The target is an aminomethyltransferase folate-binding domain-containing protein from Alphaproteobacteria.

Target sequence: MDFVKRDPPRRFTVGAAGQIELSDCGTVRLDADEQVTFHSVSGGTETAFDVTRKSFGYYASNSLNGTLPRQGLRPALCRNEAHGLLYMLFVEKGKEADYAAYLDAEGMVHLGWLDAINAMRFPAQKP

Starting nanobody (the binder), numbered sequentially along the chain: EVQLVESGGGLVQAGGSLRLSCVASGITEGLKVMAWYRQPPGNERDWVATISPRVILYADSVKGRFTVSRDNAKNTLYLQMNSLEPEDTATYYCWDDERRIWGQGTLVTVSS

Folding the sequences together gives this model.
């Protein structure tokens, strides 16, 4: 695994009103079967999730209805109504009001919690 | 200055209903993102419900039983609580997300 740090970070703006500044801190390069953990501590509460490189691509996170919720994160699906783009956001337990405020500010709607979607049911292939 | 005052708590039998109110005073722009939290005796404060102009969210434990609503003309947030269970016993707090302020709380006790 390689981390190509950008020092100083590149700053840039995003968001519906262009008022959100981000810092681009670098790039993580993963080989097959390598994993990194993204970790945060806020107010004494820890949250984490893993990204794992595979030969077919990535596990983008831990299991949505198993490990991810146990690590303090709830996966939401939302849509930006101006462009129709879909986003998966991990919402920290107890910060649902902050999440709703973000959706309002960005013109997004909450489509559902991905950990609450029971096994997806697809129509049986016709005989 | 902005203050949140909850009311409507009390003692209720399991299966009963109760309606909580949170009146926001000192607000000139109206309510935006508001939430209800609760703190069971001896436990941490847990999220219950959130309401904004575009979004309504409920904790799984109350979904289908509780309804959050608001009256912008009165700067008042409501929580209608139906089918109450002993596990719903807690002090209920109103939260204004933009202003980062709590109300003083109102006690709800659900007896068997």
């Amino acid at each position: 695994m390689d981390f190509v740090k950008r020092d100083p970070p590149r700053r840039f703006t995003v968001g519906a009103a262009g008022q959100i500044e981000l810092s681009d801190c670098g790039t993580v390069r993963l080989d097959a079967d390598e994993q990194v953990t993204f970790h945060s501590v806020s107010g004494g509460t820890e949250t984490a999730f893993d990204v794992t490189r595979k030969s077919f691509g990535y596990y983008a996170s831990n299991s949505l209805n198993g490990t991810l919720p146990r690590q303090g994160l709830r996966p939401a699906l939302c849509r930006n109504e101006a462009h129709g783009l879909l986003y998966m956001l991990f919402v920290e337990k107890g910060k649902e009001a902050d999440y709703a405020a973000y959706l309002d500010a960005e013109g997004m709607v909450h489509l559902g919690w991905l950990d609450a979607i029971n096994a997806m049911r697809f129509p049986a292939q016709k005989p | 200055e902005v203050q949140l005052v909850e009311s409507g708590g009390g003692l209720v039998q399991a299966g009963g209903s109760l309606r909580l109110s949170c009146v926001a005073s000192g607000i000139t722009e109206g309510l935006k993102v508001m939430a209800w939290y609760r703190q069971p005796p001896g436990n941490e404060r847990d999220w219950v419900a959130t309401i904004s102009p575009r979004v309504i969210l409920y904790a799984d434990s109350v979904k289908g039983r509780f309804t959050v609503s608001r009256d912008n003309a009165k700067n008042t947030l409501y929580l209608q609580m139906n089918s109450l269970e002993p596990e719903d016993t807690a002090t209920y707090y109103c939260w204004d997300d933009e202003r980062r302020i709590w109300g003083q709380g109102t006690l709800v006790t659900v007896s068997s």

All structures described here are computed, and every gain, loss or lack of effect is likewise a prediction rather than a measurement.

The first mutant combines T50R, P53V and R54K in CDR2 with D97S in CDR3. In the starting design, which is the initial baseline, binder Thr50 packs on target Ala97, Pro53 grazes target Asp104, and Arg54 lies against target Asp104 and Gly107, hydrogen-bonding to the former through its backbone. Binder Asp97 rests on target Ala97 and Asp98. Predicted affinity is far lower, and no reliable pose emerges. A long, charged arginine may fit poorly against the small target Ala97, but the four substitutions cannot be separated.

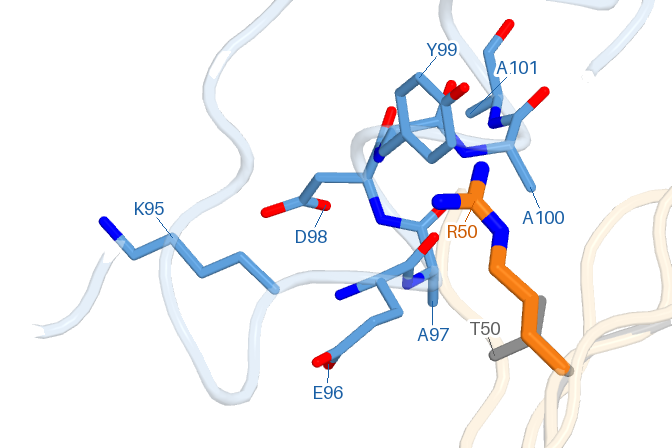
T50R laid onto the baseline pose near target Glu96, Ala97 and Ala100, with the old side chain gray, the new one orange and target residues blue. Here and below, any dashes link polar atoms that lie close in one sampled model; some don't hold up in repeat predictions, and the text doesn't count them.

R54F alone replaces the binder arginine that meets target Asp104, on a helix, and Gly107, in the loop that follows. The substitution is predicted to be strongly deleterious, leaving the placement of the binder uncertain. A rigid aromatic ring may be harder to accommodate at the end of the helix than a flexible aliphatic chain.

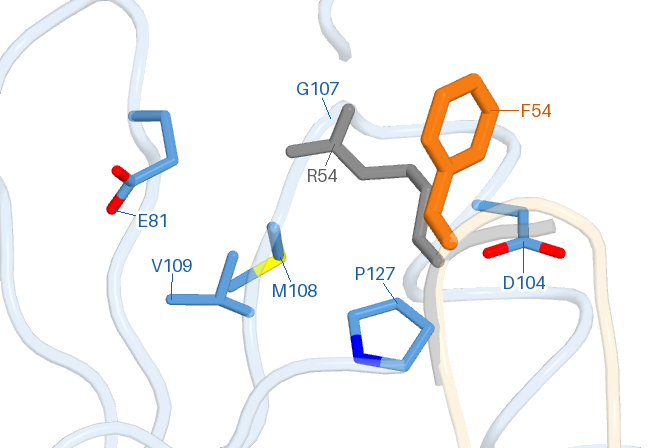
R54F with target Asp104, Gly107, Met108 and Val109.

S52L exchanges a CDR2 serine that hydrogen-bonds to target Asp104 for leucine. This mutant ranks far lower and has no dependable pose. Leucine removes the hydroxyl and adds considerable bulk, which suggests crowding against the helix, although the lost bond could also contribute.

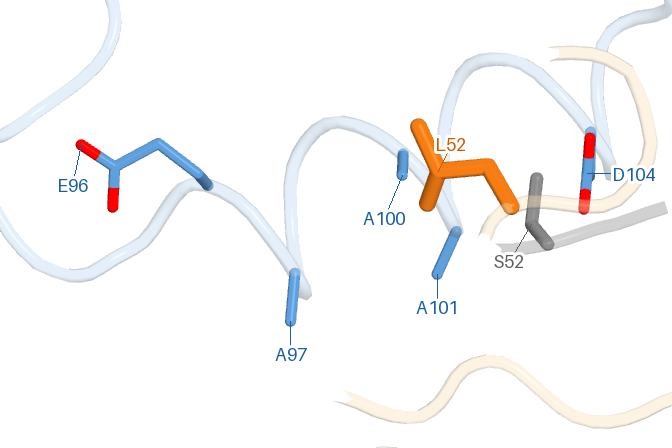
S52L laid onto the baseline pose beside target Ala100, Ala101 and Asp104.

E98K reverses the charge of binder Glu98, a CDR3 residue with no persistent target contact. The effect is predicted to be neutral, and the baseline is retained. The lysine makes no lasting contact either, so its charge probably lies too far from the target's acidic residues to matter.

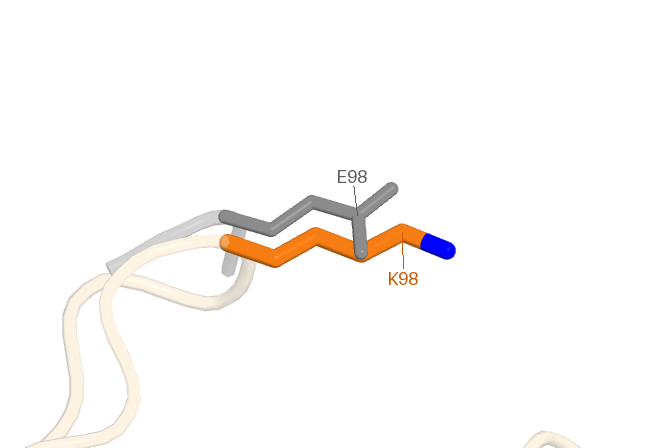
E98K, with no target residue close enough to be drawn.

L57V shortens the CDR2 leucine that packs on target Tyr99 and His110. The modelled interface deteriorates sharply, and the binder loses its well-defined position. Valine is also hydrophobic but branches closer to the backbone, and it may lack the reach to contact both rings.

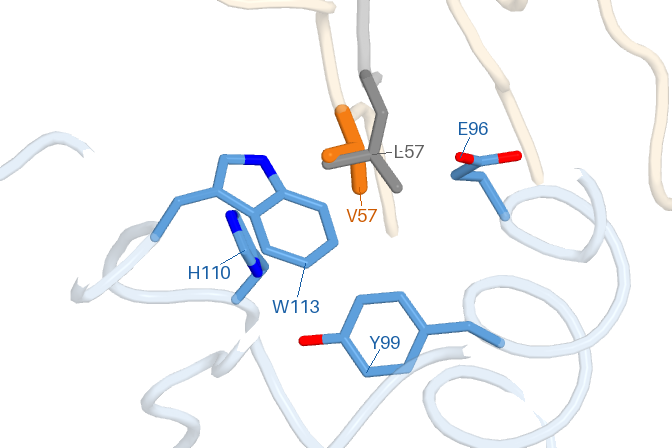
L57V with target Glu96, Tyr99, His110 and Trp113.

The next mutant carries P53R, R54D, V55I and L57N. These CDR2 positions span target Asp104 (binder Pro53 and Arg54), Gly107 (Arg54), Ala100 and Leu103 (Val55), and Tyr99 and His110 (Leu57). Predicted affinity is much lower, with no trustworthy pose. Placing an aspartate near target Asp104 and making the leucine polar are both plausible costs, though neither is isolated.

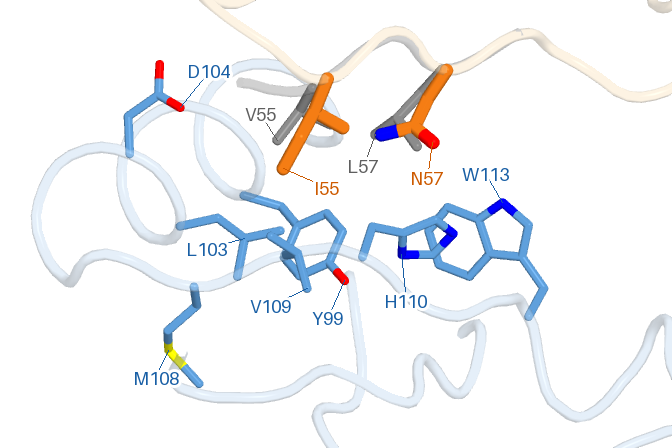
L57N and V55I laid onto the baseline pose near target Tyr99, Leu103 and His110.

A35I, P53H, L57W and R100K are introduced together. Binder Ala35 and Pro53 only brush target Ala97 and Asp104, respectively, while Leu57 sits on target Tyr99 and His110 and binder Arg100 forms a salt bridge with target Asp98. The combination ranks far below the baseline and cannot be placed with confidence. Three of the side chains grow, so crowding is possible, but no single substitution can be blamed.

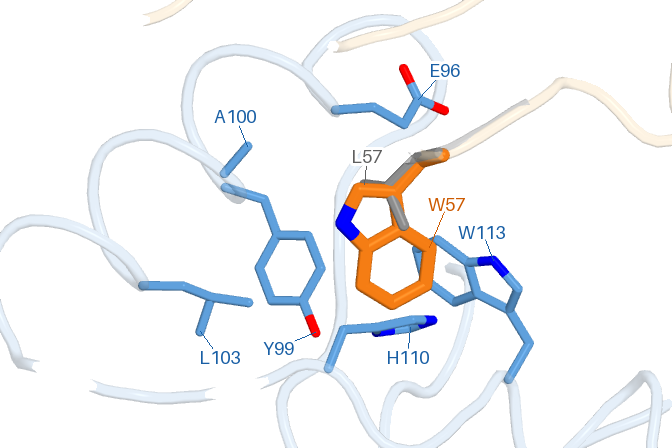
L57W laid onto the baseline pose among target Tyr99, Ala100, Leu103 and His110.

R100P puts proline in place of the CDR3 arginine that pairs with target Asp98. It is predicted to be highly deleterious, and no convincing complex results. Proline cannot form the salt bridge and also constrains the backbone, so the loss may reflect charge, loop shape or both.

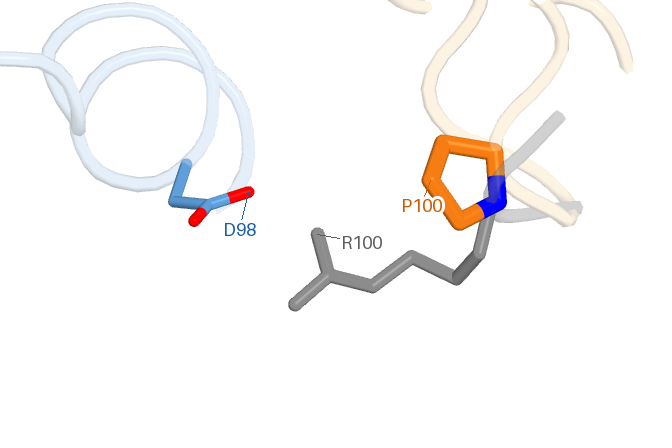
R100P with target Asp98.

D97G removes the side chain of binder Asp97, which packs on target Ala97 and Asp98 despite sharing the latter's negative charge. Predicted affinity is lower. Glycine keeps no stable contact with the target, and the lost packing or a more flexible CDR3 presumably outweighs any relief from repulsion.

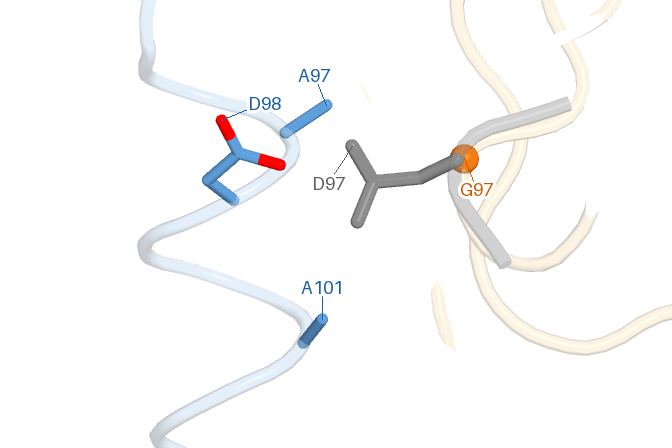
D97G with target Ala97, Asp98 and Ala101.

V33F, T50P, R54G and D97Y together alter all three CDRs. In the baseline, binder Val33 packs on target Ala97 and Ala101, Thr50 on target Ala97, Arg54 on target Asp104 and Gly107, and Asp97 on target Ala97 and Asp98. The modelled interface deteriorates severely, with no reliable pose remaining. A bulky ring against the helix or a proline within the binder's strand could each be responsible, but their effects are confounded.

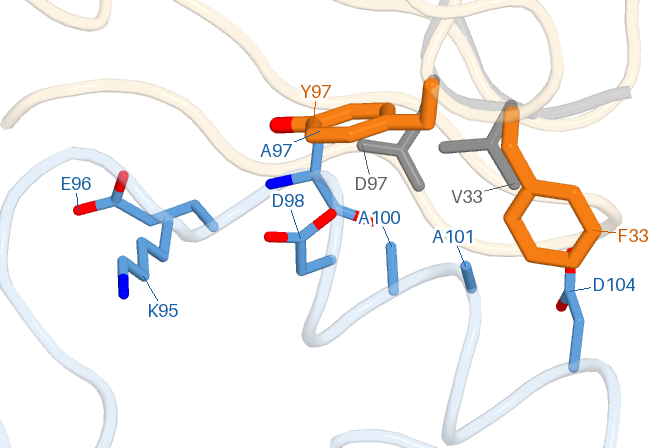
D97Y and V33F laid onto the baseline pose near target Ala97, Asp98 and Ala101.

T50I replaces the binder threonine resting on target Ala97 with isoleucine, which is similarly branched but larger and nonpolar. The mutant ranks higher and becomes the baseline. Ile50 packs on target Glu96 as well as Ala97, and the surrounding contacts shift. Binder Trp47 gains a hydrogen bond to target Glu96, Val33 moves from target Ala97 to Ala100, and Ser52 packs on target Asp104. Binder Tyr37 loses its bond to the backbone of target Gly94, and Asp97 no longer packs on target Asp98. The extra hydrocarbon probably covers this alanine-rich helix face better than a hydroxyl does.

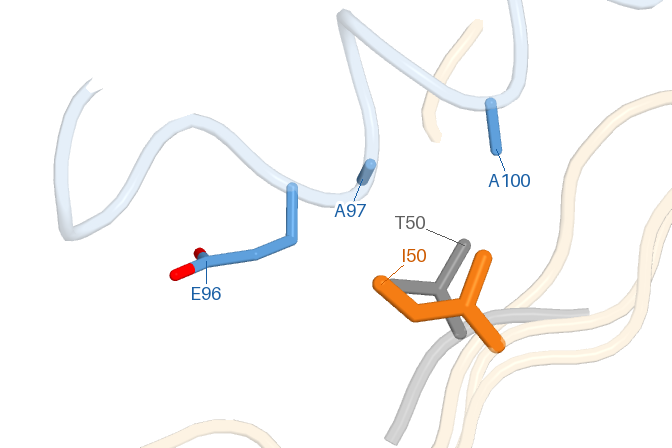
T50I with target Glu96, Ala97 and Ala100.

On this background, V55N substitutes a polar amide for the binder valine that packs on target Ala100 and Leu103. Predicted affinity is higher, and the substitution is carried forward with T50I. Asn55 engages the target's strand, hydrogen-bonding to the backbone of Met108 and His110 and packing on Val109. Binder Ser52 and Arg54 give up their hydrogen bonds to target Asp104, and Ser52 its packing there. An amide can both donate and accept hydrogen bonds, so it suits exposed strand backbone, and this pairing appears to more than repay the losses.

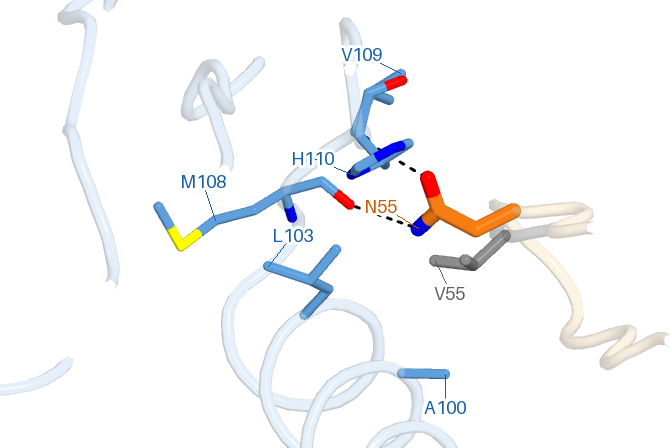
V55N with target Ala100, Leu103, Met108, Val109 and His110.

D97S is now tested alone, at a binder aspartate that packs on target Ala97 and remains close to the like-charged target Asp98. The ranking is essentially unchanged, and the baseline stands. Serine only skims target Ala97, Asp98 and Ala101, so reduced repulsion may be offset by reduced packing.

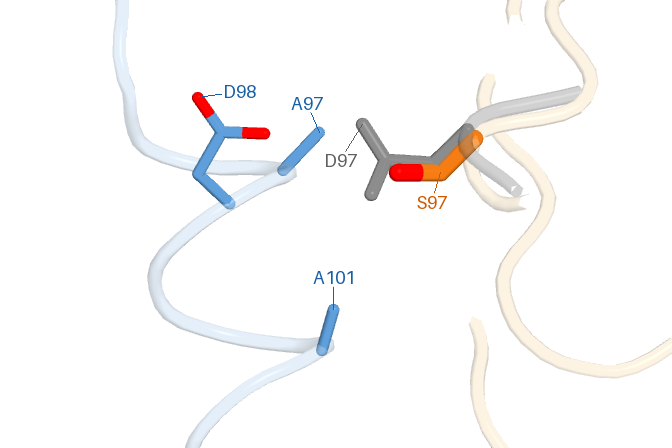
D97S with target Ala97, Asp98 and Ala101.

L57W, also alone, enlarges the binder leucine lying on target Tyr99 and His110. It is predicted to be strongly deleterious. The tryptophan packs on target Ala100 instead, binder Asn55 loses its bond to target Met108 and its packing on Val109, and binder Trp47 loses its bond to target Glu96. New contacts from binder Arg54 to target Asp104 and from binder Asp97 to target Asp98 do not compensate. Taken with L57V, this suggests a site fitted to leucine, where a large ring displaces neighbouring interactions.

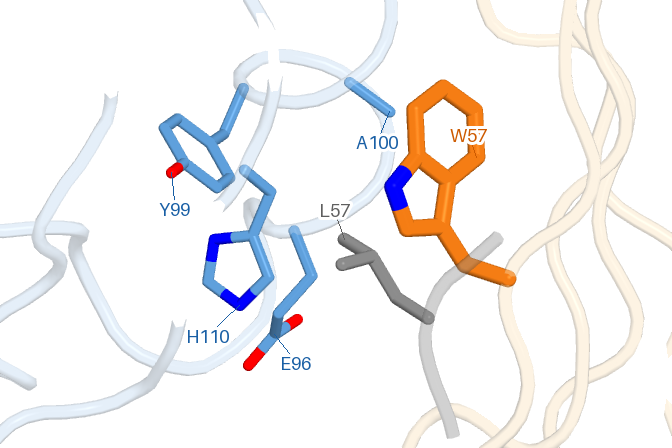
L57W with target Glu96, Tyr99, Ala100 and His110.

S52A removes the hydroxyl of binder Ser52, which by now has only marginal contact with target Ala100 and Asp104. Predicted affinity is about the same, and the substitution is not adopted. Alanine just grazes target Ala100. The hydroxyl seems dispensable in this baseline, and the contrast with leucine is consistent with a position that needs to stay small.

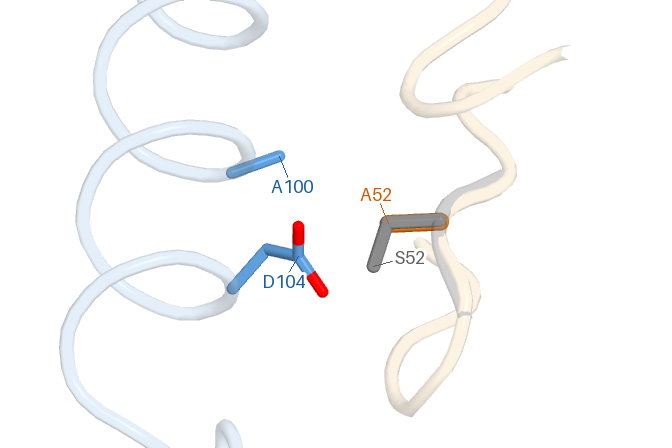
S52A with target Ala100 and Asp104.

Another mutant combines L31M in CDR1 with S52A, P53R and R54L. Binder Leu31 has no lasting target contact, Ser52 brushes target Ala100 and Asp104, Pro53 packs on target Asp104, and Arg54 on target Gly107. The modelled interface improves, and all four substitutions join the baseline. Arg53 packs on target Asp104 and hydrogen-bonds to it, with backbone atoms of both residues taking part. Leu54 bonds to the same aspartate through its own backbone and packs on target Gly107 and Met108, while binder Asn55 adds packing on target His110. Met31 remains out of contact and Ala52 stays marginal. The gain therefore plausibly arises at positions 53 and 54, where removing proline frees a backbone NH and leucine offers a nonpolar surface less rigid than phenylalanine, although neither substitution is tested alone.

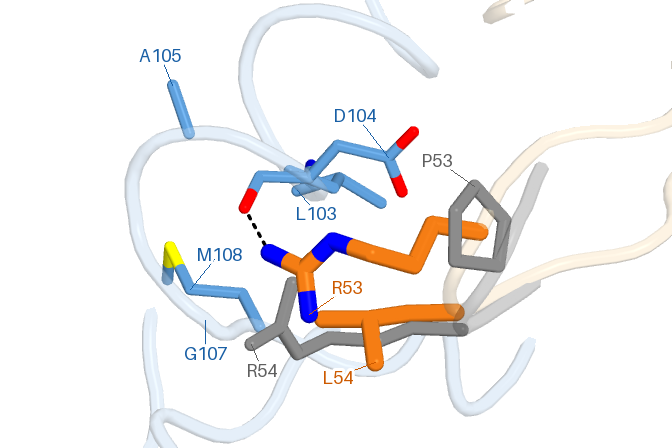
R54L and P53R with target Leu103, Asp104, Gly107 and Met108.

D97E lengthens the acidic binder side chain that lies on target Ala97 near Asp98. The substitution is predicted to be neutral and is not retained. Glutamate packs on both residues and hydrogen-bonds to the backbone of target Asp98, but the like charges remain close, which may cancel the benefit.

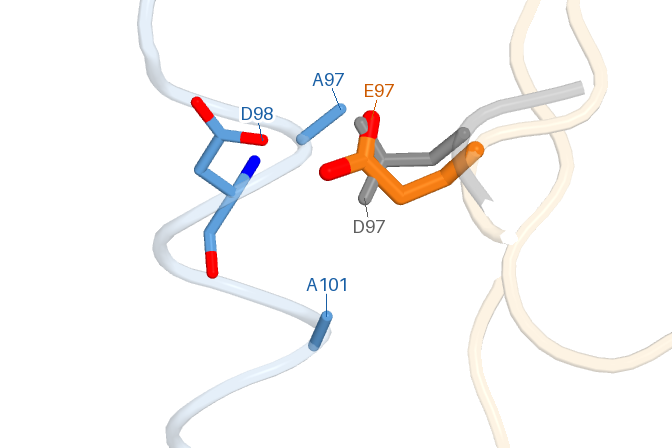
D97E with target Ala97, Asp98 and Ala101.

D97Y replaces the same binder aspartate, on target Ala97 and beside Asp98, with an uncharged aromatic residue. This mutant ranks level with the baseline, which is kept. Tyrosine packs on target Ala97, Asp98 and Ala101 and hydrogen-bonds to Asp98, while binder Trp95 gains contact with target Ala97. These added contacts leave the lack of improvement unexplained.

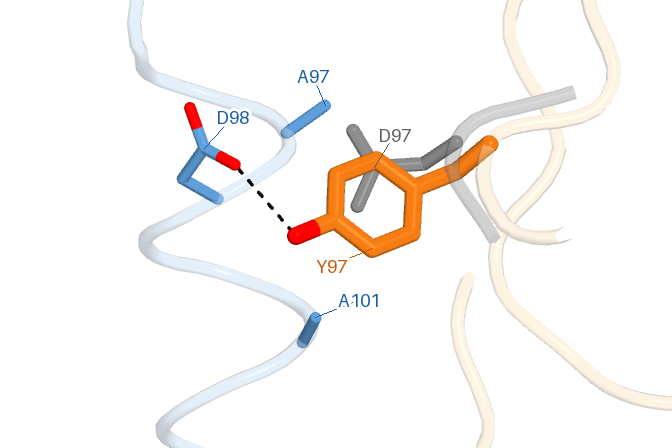
D97Y with target Ala97, Asp98 and Ala101.

N55V restores valine where binder Asn55 bonds to the backbone of target Met108 and His110 and packs on Val109 and His110. Predicted affinity is far lower. Valine returns to target Ala100 and Leu103, binder Ala52 packs on target Asp104, and binder Val33 loses target Ala100. The reversal supports the inference that hydrogen bonding to the strand is worth more here than nonpolar contact with the helix.

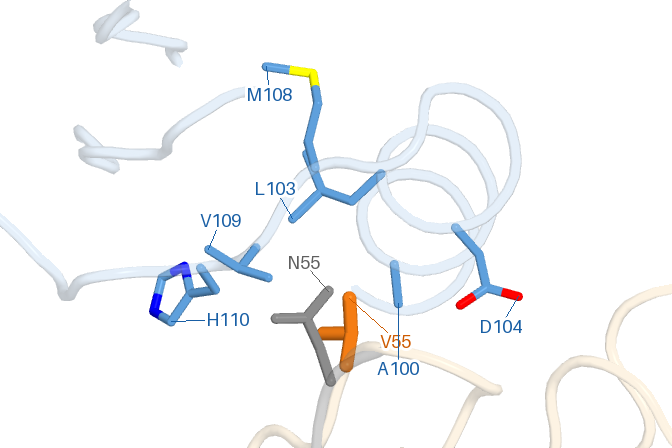
N55V with target Ala100, Leu103, Met108, Val109 and His110.

The best design overall thus carries L31M, T50I, S52A, P53R, R54L and V55N. It ranks far higher than the starting nanobody, and its interface is predicted with confidence.

Final sequence: EVQLVESGGGLVQAGGSLRLSCVASGITEGMKVMAWYRQPPGNERDWVAIIARLNILYADSVKGRFTVSRDNAKNTLYLQMNSLEPEDTATYYCWDDERRIWGQGTLVTVSS

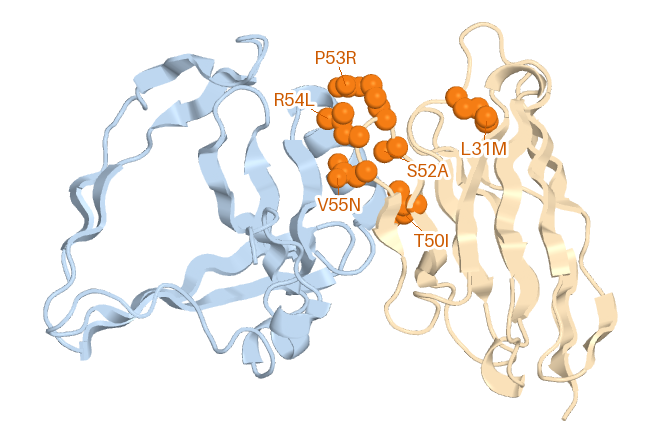
The final complex, with the target pale blue, the binder pale orange and the side chains that differ from the start as orange spheres.

For this target, the predictions favor a binder that covers the helix from Glu96 to Asp104 and hydrogen-bonds to the adjacent strand. The helix face at target Ala97, Ala100 and Ala101 is met by moderate aliphatic side chains, binder Val33 and Ile50, with a small residue at binder position 52. The strand calls for asparagine at binder position 55, bonded to the backbone of target Met108 and His110, and leucine at 57, packed on target Tyr99 and His110. Between them, binder Arg53 and Leu54 are favored as part of a combination that engages target Asp104, Gly107 and Met108. The preferred model also keeps binder Trp47 bonded to target Glu96 and salt bridges from binder Arg100 to target Asp98 and binder Asp60 to target Arg74, although Trp47 and Asp60 are never varied.

Binder position 97 accepts serine, glutamate or tyrosine without predicted gain, and position 98 tolerates a charge reversal. The predictions disfavor leucine at binder position 52, phenylalanine at 54, valine at 55, valine or tryptophan at 57, glycine at 97 and proline at 100.